Designing a minibinder against ribosomal RNA methyltransferase H

The binder covers a mostly helical surface of bacterial ribosomal RNA large subunit methyltransferase H, where aromatic and aliphatic side chains lie among charged ones. The 83-residue minibinder meets it with its second and third helices and the loop between them.

Target sequence: MKIRLISIGRTEDDYIRIGAEHFIRQLRVYNPLEEIRIKGVKAGVREDVSKSLDLEGEKILKRLNPRDRVILLDRLGKGMTSEAFACFLDEALKAPVRSVSFVIGSAEGVSGSIRKRSDGILSLSKMTLTHELTRLLLLEQIYRGFTILRGKRYHR

Starting binder: MEAIRRLLRRDLRQLRRIYRRMRRRGASERALQHARDLLAAIEILLEGVRRAEEAGEGAEHYFSPDLLEVFQEMFAAFKRRHG

Predicted starting complex, target first:
């Protein structure tokens, strides 16, 4: 079974890319993660934000399968402890799904179609985080979730 | 634990000074957002340290040691660009 991360944006900030690649590499020991970066759609005039989100949503939906378990990242979603998230990963990986697909939208969020498609909404922090920082922290938490499941603990 | 907390508080003060200077000099919104991301990351790490201290545990119970190292690398790169 595969874990996937679908995010809107470009890998332009070297500091995020280096950190993200670090955790993706570490995850190969446990459960490889497929990262899918989708180029965002520019918002033009004020009315085009909803249209841009719909176009981005279409691109995201094309990468999803009906048998995927889709988890949307949103500040207003459900928070979890690291232990609860580890349990979530364990249960999701045992379930008869094609993949567990995490979705991070643009700074403007995601379309309603993506929200309707989502099987759950996860929050990493009540603070407002950029989508790039959310991406890095999610990768770290997935990595940490696997270390908890395997009984490994971080030491000093 | 005290050493990690002291380091993060020092980094926080330094980052705040750089951020204020960037604002005064009219840095781009992209650059300012970079600084705000690092500020948010420090706050998350400090919260983990606080919880570890209250529970009498090591910080590794609240965030991976790799996250601290990644943050230090990101902050060093940030200082080279904006410091």
């Amino acid at each position: 079974m595969k874990i996937r991360l679908i995010s809107i944006g470009r890998t332009e900030d070297d500091y995020i890319r280096i950190g993200a690649e670090h955790f993706i590499r570490q995850l190969r020991v446990y459960n490889p993660l497929e990262e899918i970066r989708i180029k965002g759609v520019k918002a033009g005039v004020r009315e085009d934000v909803s249209k841009s989100l719909d176009l981005e949503g279409e691109k995201i939906l094309k990468r999803l399968n009906p048998r995927d378990r889709v988890i949307l990242l949103d500040r207003l979603g459900k928070g979890m402890t690291s232990e609860a998230f580890a349990c979530f990963l364990d249960e999701a990986l045992k379930a008869p799904v094609r993949s567990v697909s995490f979705v991070i939208g643009s700074a403007e969020g995601v379309s309603g179609s993506i929200r309707k498609r989502s099987d759950g909404i996860l929050s990493l922090s009540k603070m407002t985080l950029t989508h790039e920082l959310t991406r890095l922290l999610l990768l770290e938490q997935i990595y940490r979730g696997f270390t908890i499941l395997r009984g490994k603990r971080y030491h000093r | 634990m005290e050493a990690i907390r002291r380091l993060l508080r020092r980094d926080l003060r330094q980052l705040r000074r750089i951020y204020r200077r960037m604002r005064r000099r009219g840095a781009s919104e992209r650059a300012l957002q970079h600084a705000r991301d690092l500020l948010a990351a420090i706050e998350i790490l400090l919260e983990g340290v606080r919880r570890a201290e209250e529970a009498g545990e090591g910080a590794e119970h609240y965030f991976s040691p790799d996250l601290l190292e990644v943050f230090q690398e990101m902050f060093a790169a940030f200082k080279r660009r904006h410091g």

Every structure and binding change here is a computational prediction, not an observation. Each round makes replacements in the binder's parent sequence, meaning the best design so far.

Q: Binder His34 rests on target Tyr15, while Asp66 hydrogen-bonds to target His22 and lies against Phe23. Would His34→Ala + Asp66→Glu make predicted binding worse or better?

A: Better, and this becomes the parent sequence. Ala34 still meets Tyr15, while the longer Glu66 trades His22 for a hydrogen bond to target Tyr143. Binder Ala77 and Phe78 also settle on Tyr15, perhaps because alanine leaves more room.

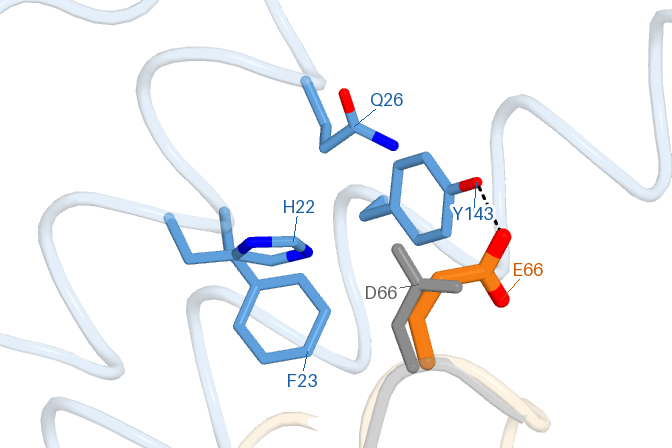
Asp66→Glu near target His22, Phe23 and Tyr143, with the old side chain gray, the new one orange and target residues blue. Throughout, dashed lines are the polar contacts of just the one model drawn; the text counts only contacts that most of the models share.

Q: Binder Arg30 grazes target Glu12, and Met74 nestles among target Tyr15, Ile16, Ile18 and Leu136. Is it true that Arg30→Gln + Met74→Leu would leave binding unaffected?

A: No, predicted binding drops sharply, and no reliable pose emerges. Leucine may fit that patch poorly, or the positive charge may be missed beside an acidic loop. The parent sequence stays.

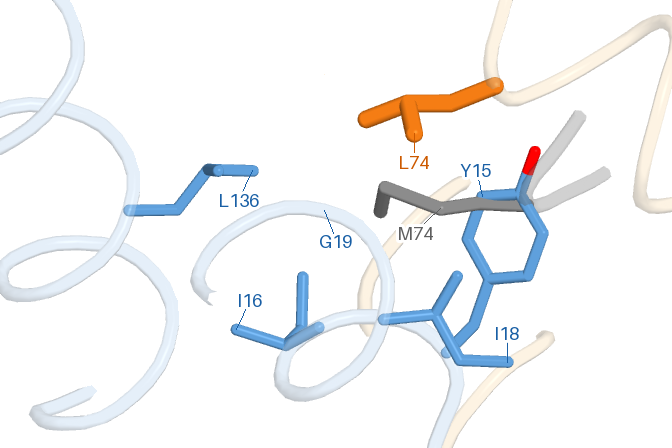
Met74→Leu beside target Tyr15, Ile16, Ile18 and Leu136.

Q: Binder Ala34 and Leu67 lie against target Tyr15 and Phe23/Glu140, respectively; Glu43 brushes target Met127, and Arg81 brushes Tyr15. What is the predicted effect of Ala34→Ser + Glu43→Leu + Leu67→Gln + Arg81→His?

A: Strongly negative, so it is discarded. Ser34 and His81 touch Tyr15, and Leu43 finds no lasting partner. Gln67 hydrogen-bonds to Glu140 but leaves Phe23, and binder Ser64 loses its side-chain bond to Glu140. Lost nonpolar packing is one plausible cause.

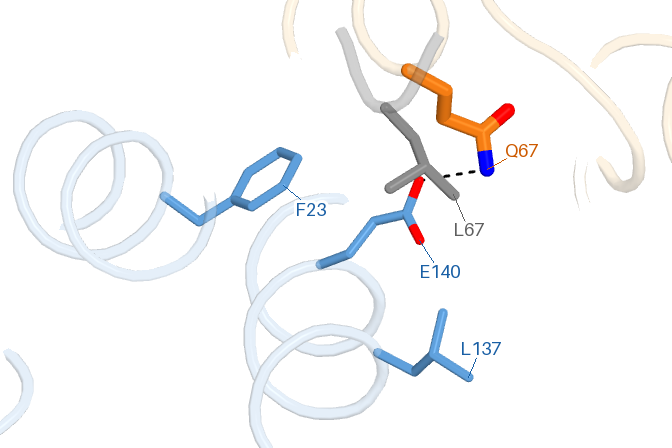
Leu67→Gln beside target Phe23, Leu137 and Glu140.

Q: Binder Asp37 hydrogen-bonds to target Thr130, close to the like charge of Asp13. Met74 fills its nonpolar patch, while Arg30 and Arg81 skim target Glu12 and Tyr15. Would Arg30→Leu + Asp37→Tyr + Met74→Gly + Arg81→Ile weaken or strengthen binding?

A: It weakens predicted binding greatly and is dropped. The complex has no trustworthy pose. Glycine removes a packing side chain and tyrosine may crowd the interface, but four simultaneous replacements obscure the cause.

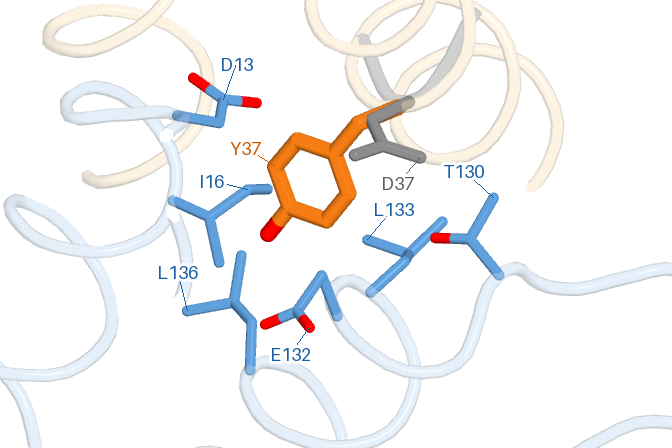
Asp37→Tyr, laid onto the earlier design's pose, near target Asp13, Ile16 and Thr130.

Q: Binder Glu60 has a backbone hydrogen bond with target Arg144. Ala40, His61 and Arg81 only graze target Leu133, Arg144 and Tyr15, respectively. Would Ala40→Ile + Glu60→Gln + His61→Trp + Arg81→Tyr leave binding unchanged?

A: No, predicted binding falls, and the parent sequence stays. Ile40 meets Leu133, Trp61 reaches target Leu124 and Gln141, and Tyr81 remains peripheral. Gln60 loses Arg144, possibly because the bulky tryptophan displaces the loop.

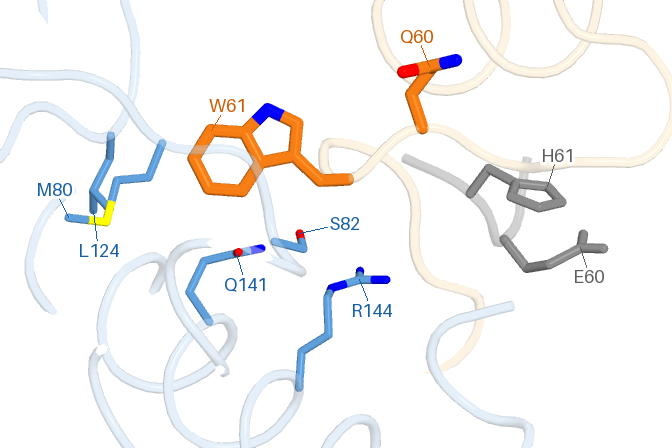
His61→Trp + Glu60→Gln near target Leu124, Gln141 and Arg144, with the old binder laid onto the new pose.

Q: Binder Met74 contacts target Tyr15, Ile16, Ile18 and Leu136. What is the predicted effect of Met74→Ile?

A: Positive, and it is carried forward. Ile74 keeps the first three contacts, and binder Leu67 picks up Leu136. Binder Ile44 and Arg51 gain target Leu133 and Met127, while Asp37 leaves both Thr130 and the repulsive Asp13. The benefit may come from this resettling.

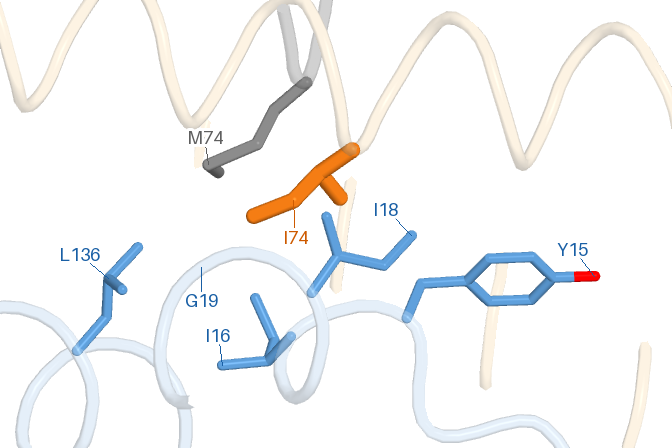
Met74→Ile among target Tyr15, Ile16, Ile18 and Leu136.

Q: Binder Asp37 now pairs with target Arg10. Ala41 touches target Leu133, Ile44 touches Leu129 and Leu133, and Ile74 touches Tyr15, Ile16 and Ile18. Would Asp37→Asn + Ala41→Leu + Ile44→Val + Ile74→Met make binding worse or better?

A: Better in the prediction, giving a new parent sequence with a shifted pose. Asn37 hydrogen-bonds to target Asp13 and Thr130, Leu41 lies on Leu133, Val44 meets Leu137, and Met74 regains Leu136. Binder Arg30 gains a salt bridge to target Asp14. A neutral amide plausibly suits this acidic edge, though no replacement can take sole credit.

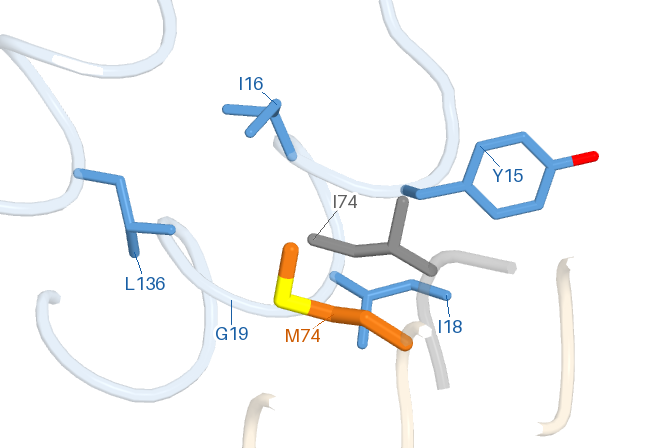
Ile74→Met among target Tyr15, Ile16, Ile18 and Leu136.

Q: Binder Glu60 has its backbone hydrogen bond with target Arg144. Is it true that Glu60→Ala would leave binding unaffected?

A: Yes, predicted binding is essentially unaffected, and the parent sequence stays. Ala60 keeps the bond, which apparently needs no acidic side chain.

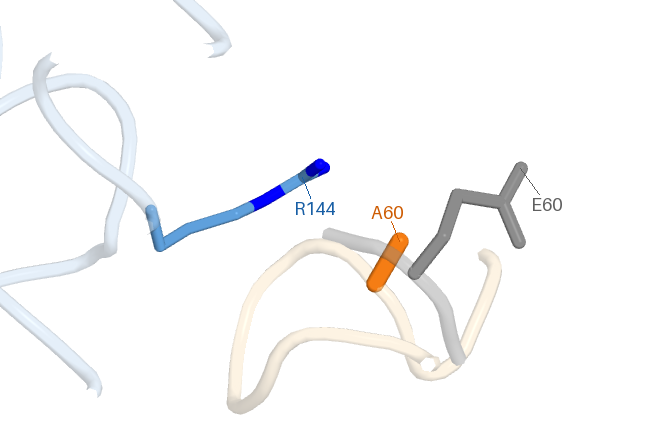
Glu60→Ala beside target Arg144.

Q: Binder Glu43 lies against target Met127, and Arg81 forms a salt bridge with target Asp14. What is the expected effect of Glu43→Ser + Arg81→Gly?

A: Strongly negative, with no dependable pose, so it is set aside. Both replacements shorten contacting side chains, and glycine may also loosen the end of the third helix.

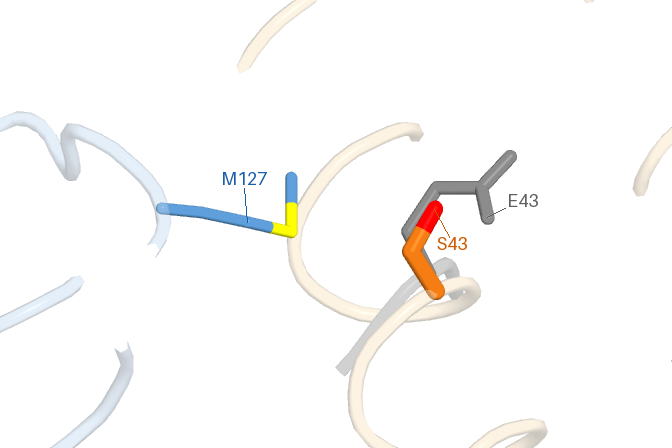
Glu43→Ser beside target Met127.

Q: Binder Arg30 bonds to target Asp14 and the Glu12 backbone, while Ala77 sits on target Tyr15. Would Arg30→His + Ala77→Trp make predicted binding worse or better?

A: Much worse, and neither is kept. His30 bonds to target Asp13 instead, and binder Asn37 loses that partner. Trp77 still touches Tyr15, but binder Val70 and Met74 each lose a contact. Lost charge pairing and excess bulk could both contribute.

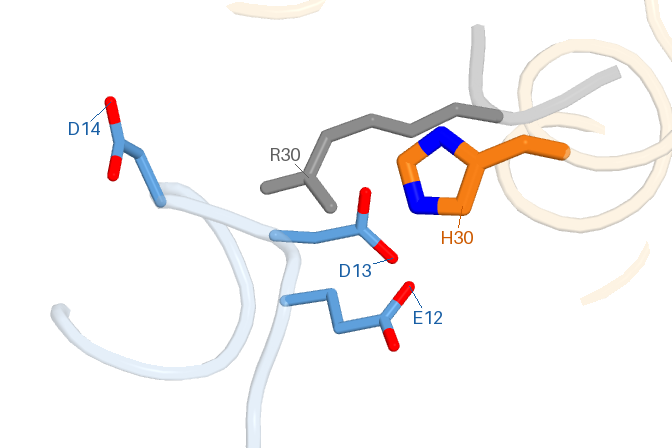
Arg30→His near target Glu12, Asp13 and Asp14.

Q: Binder Met74 and Ala77 both touch target Tyr15, and Met74 also meets Ile16, Ile18 and Leu136. Would Met74→Gln + Ala77→Phe leave binding unaffected?

A: No, predicted binding drops steeply, and the pose becomes uncertain. A polar amide probably suits the greasy patch poorly, and a large ring may not fit at 77. The parent sequence stays.

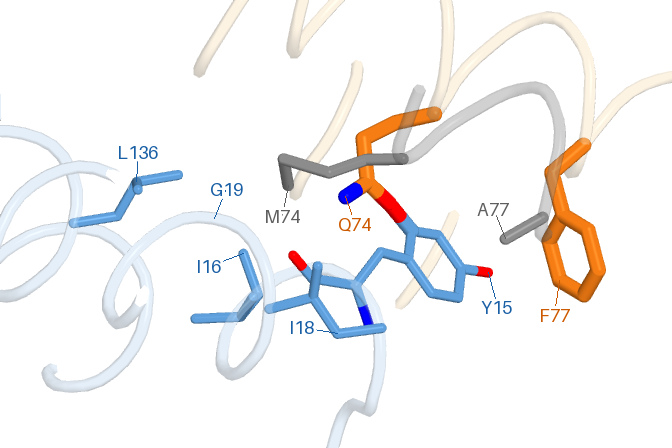
Met74→Gln + Ala77→Phe near target Tyr15, Ile16, Ile18 and Leu136.

Q: Binder Arg81 pairs with target Asp14. What is the predicted effect of Arg81→Lys?

A: Neutral, so arginine stays. Lys81 loses the salt bridge and only skims target Tyr15, suggesting that this particular bridge contributes little.

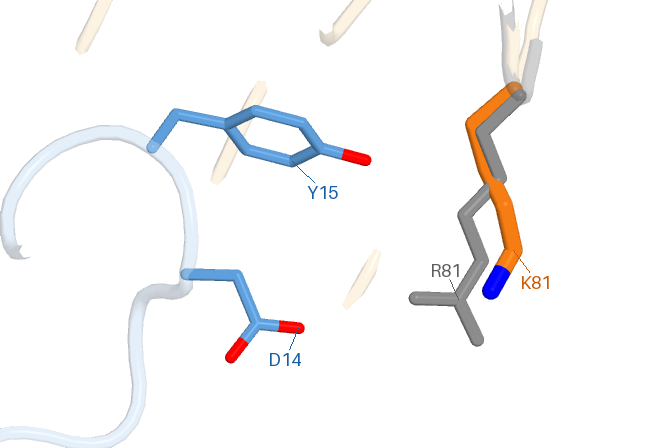
Arg81→Lys near target Asp14 and Tyr15.

Q: Binder Glu43 touches target Met127, and Glu60 has its backbone bond with target Arg144. Would Glu43→Asp + Glu60→Asp make predicted binding worse or better?

A: Neither, and the parent sequence stays. Both contacts survive, and Asp60 adds a salt bridge to Arg144. Water may compete with that pairing, leaving little net gain.

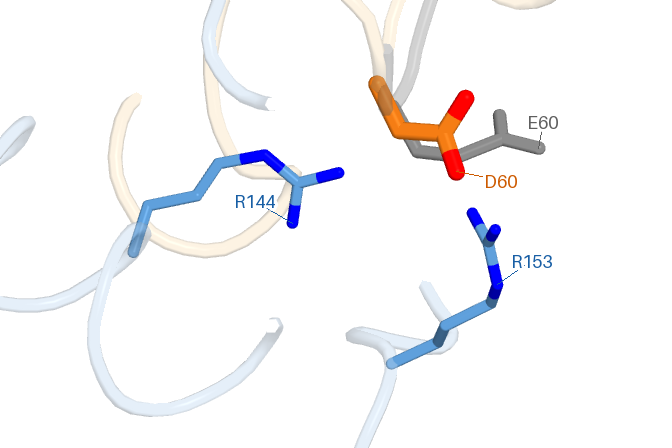
Glu60→Asp near target Arg144 and Arg153.

Q: Binder Glu66 lies against target Phe23 and Tyr143, hydrogen-bonding to the latter. Is it true that Glu66→Asp would leave binding unaffected?

A: Yes, the prediction hardly moves, and glutamate stays. Asp66 touches both rings and hydrogen-bonds to target His22 instead. Either partner seems adequate, hinting that the first round's gain may owe more to Ala34.

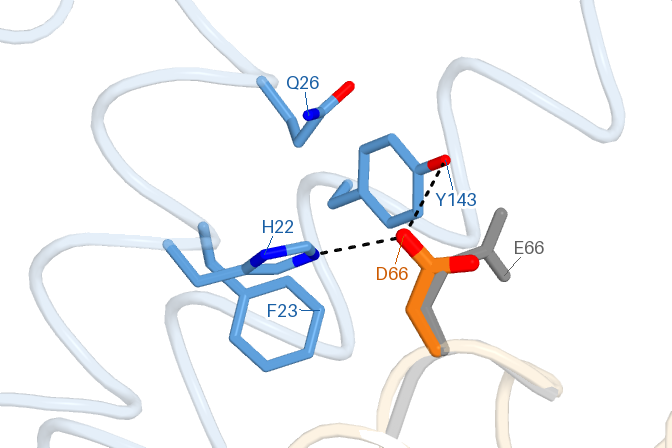
Glu66→Asp near target His22, Phe23 and Tyr143.

Q: Binder Gln33 brushes target Asp13 and Thr130, and Glu60 has its backbone bond with target Arg144. What is the predicted effect of Gln33→Leu + Glu60→Trp?

A: Neutral, and neither is adopted. Leu33 remains marginal and Trp60 keeps the backbone bond, though binder His61 loses a hydrogen bond to target Glu83. Both replaced side chains probably lie too far out to matter much.

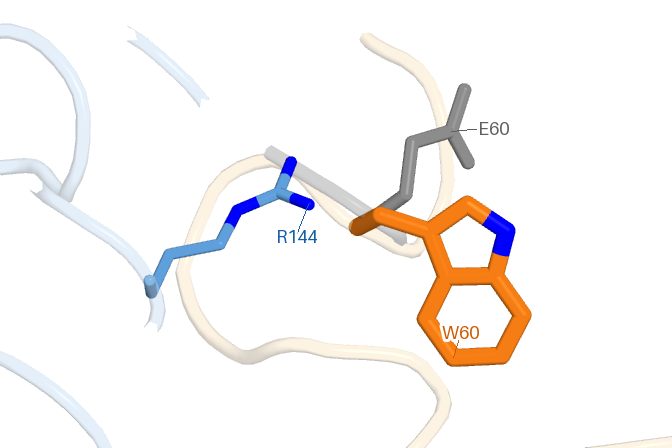
Glu60→Trp beside target Arg144.

Q: Binder Val44 contacts target Leu137. Would Val44→Phe make predicted binding worse or better?

A: Neither, so valine stays. Phe44 keeps Leu137 and reaches target Ser125. There seems to be room for a ring, but little reward for it.

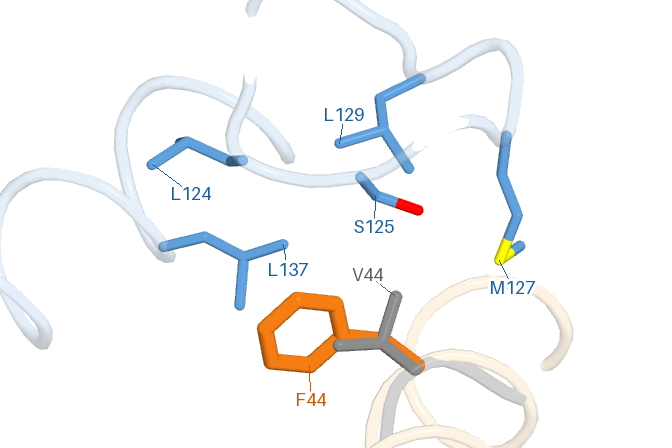
Val44→Phe near target Ser125, Met127, Leu129 and Leu137.

Q: Binder Gln33 skims target Asp13 and Thr130, while Leu67 lies against target Phe23 and Glu140. Would Gln33→Leu + Leu67→His leave binding unchanged?

A: No, predicted binding falls a long way, and the pair is discarded. Leu33 meets Thr130. His67 hydrogen-bonds to target Glu140 and Arg144 but abandons Phe23, and binder Arg30 and Asn37 lose their bonds to target Asp14 and Asp13. Since Leu33 is tolerated alongside Trp60, His67 is the likelier cause.

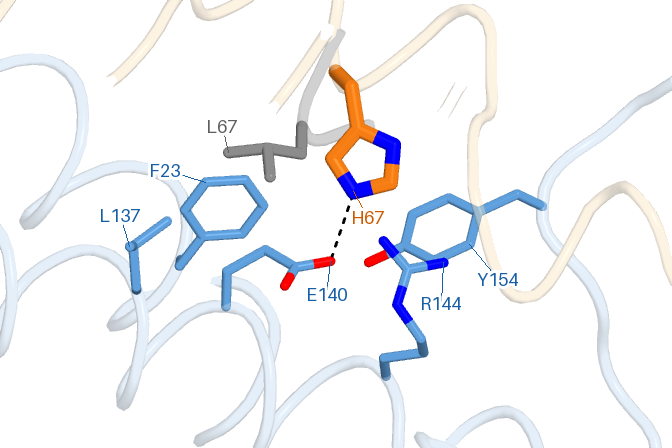
Leu67→His near target Phe23, Glu140 and Arg144.

Q: Binder Glu73 rests on target Ile18. What is the predicted effect of Glu73→Arg?

A: Neutral, and glutamate stays. Arg73 exchanges Ile18 for a hydrogen bond to target His22, suggesting a rim position that accepts either charge.

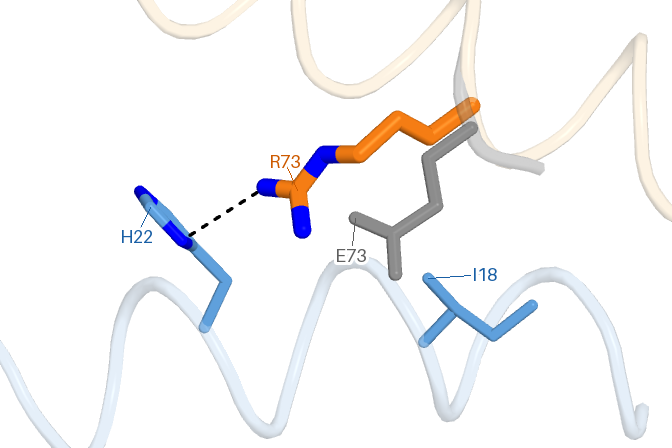
Glu73→Arg near target Ile18 and His22.

Q: Binder Arg30 bonds to target Glu12 and Asp14, while Val70 covers target Gly19, His22 and Phe23. Would Arg30→Asp + Val70→Ala make predicted binding worse or better?

A: Far worse, so neither is kept. Asp30 loses both bonds and only grazes target Arg10, while Ala70 hardly reaches Gly19 and Phe23. An acid facing acids and a gap in the packing are both plausible penalties.

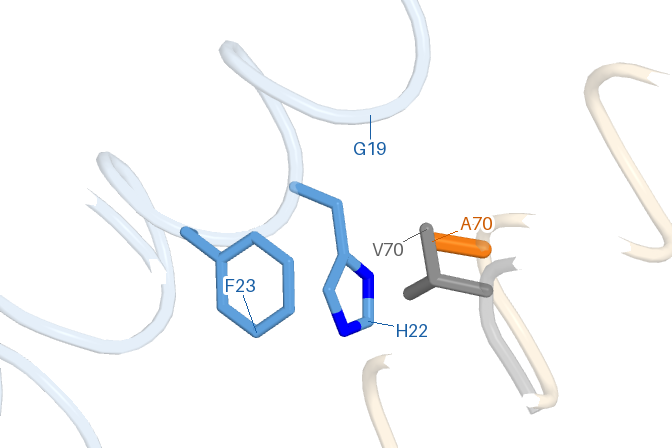
Val70→Ala near target Gly19, His22 and Phe23.

The best design is the parent sequence from the seventh round, with a confidently modelled interface and far better predicted binding than the start. It carries His34→Ala + Asp37→Asn + Ala41→Leu + Ile44→Val + Asp66→Glu.

Final binder: MEAIRRLLRRDLRQLRRIYRRMRRRGASERALQAARNLLALIEVLLEGVRRAEEAGEGAEHYFSPELLEVFQEMFAAFKRRHG

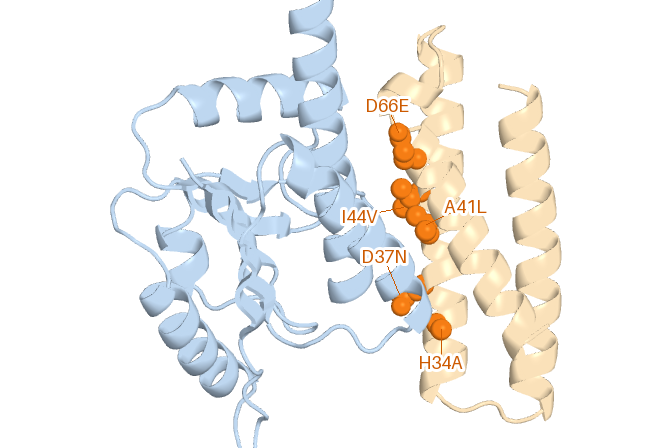
The whole final complex, with the target pale blue, the binder pale orange and side chains that differ from the start as orange spheres.

The predictions favor a nonpolar core on the binder's third helix: leucine at 67 against target Phe23, valine at 70 over Gly19, and methionine or isoleucine at 74 against Tyr15, Ile16 and Ile18. They favor alanine at binder positions 34 and 77 around target Tyr15, and nonpolar side chains at 41 and 44 against target Leu133 and Leu137.

Around that core, the favored design places Arg30 and a neutral Asn37 against the target's acidic Glu12–Asp14 stretch, while its loop hydrogen-bonds to target Glu140 and Arg144. Binder positions 33, 60 and 73 appear permissive, either acid serves at 43 and 66, and lysine can stand in at 81.

The predictions argue against polar residues at binder positions 67 and 74, shrinking 70, large rings at 77, glycine in the third helix and giving up Arg30, although each warning comes from combined replacements. An extra hydrogen bond does not appear to repay lost packing in the core.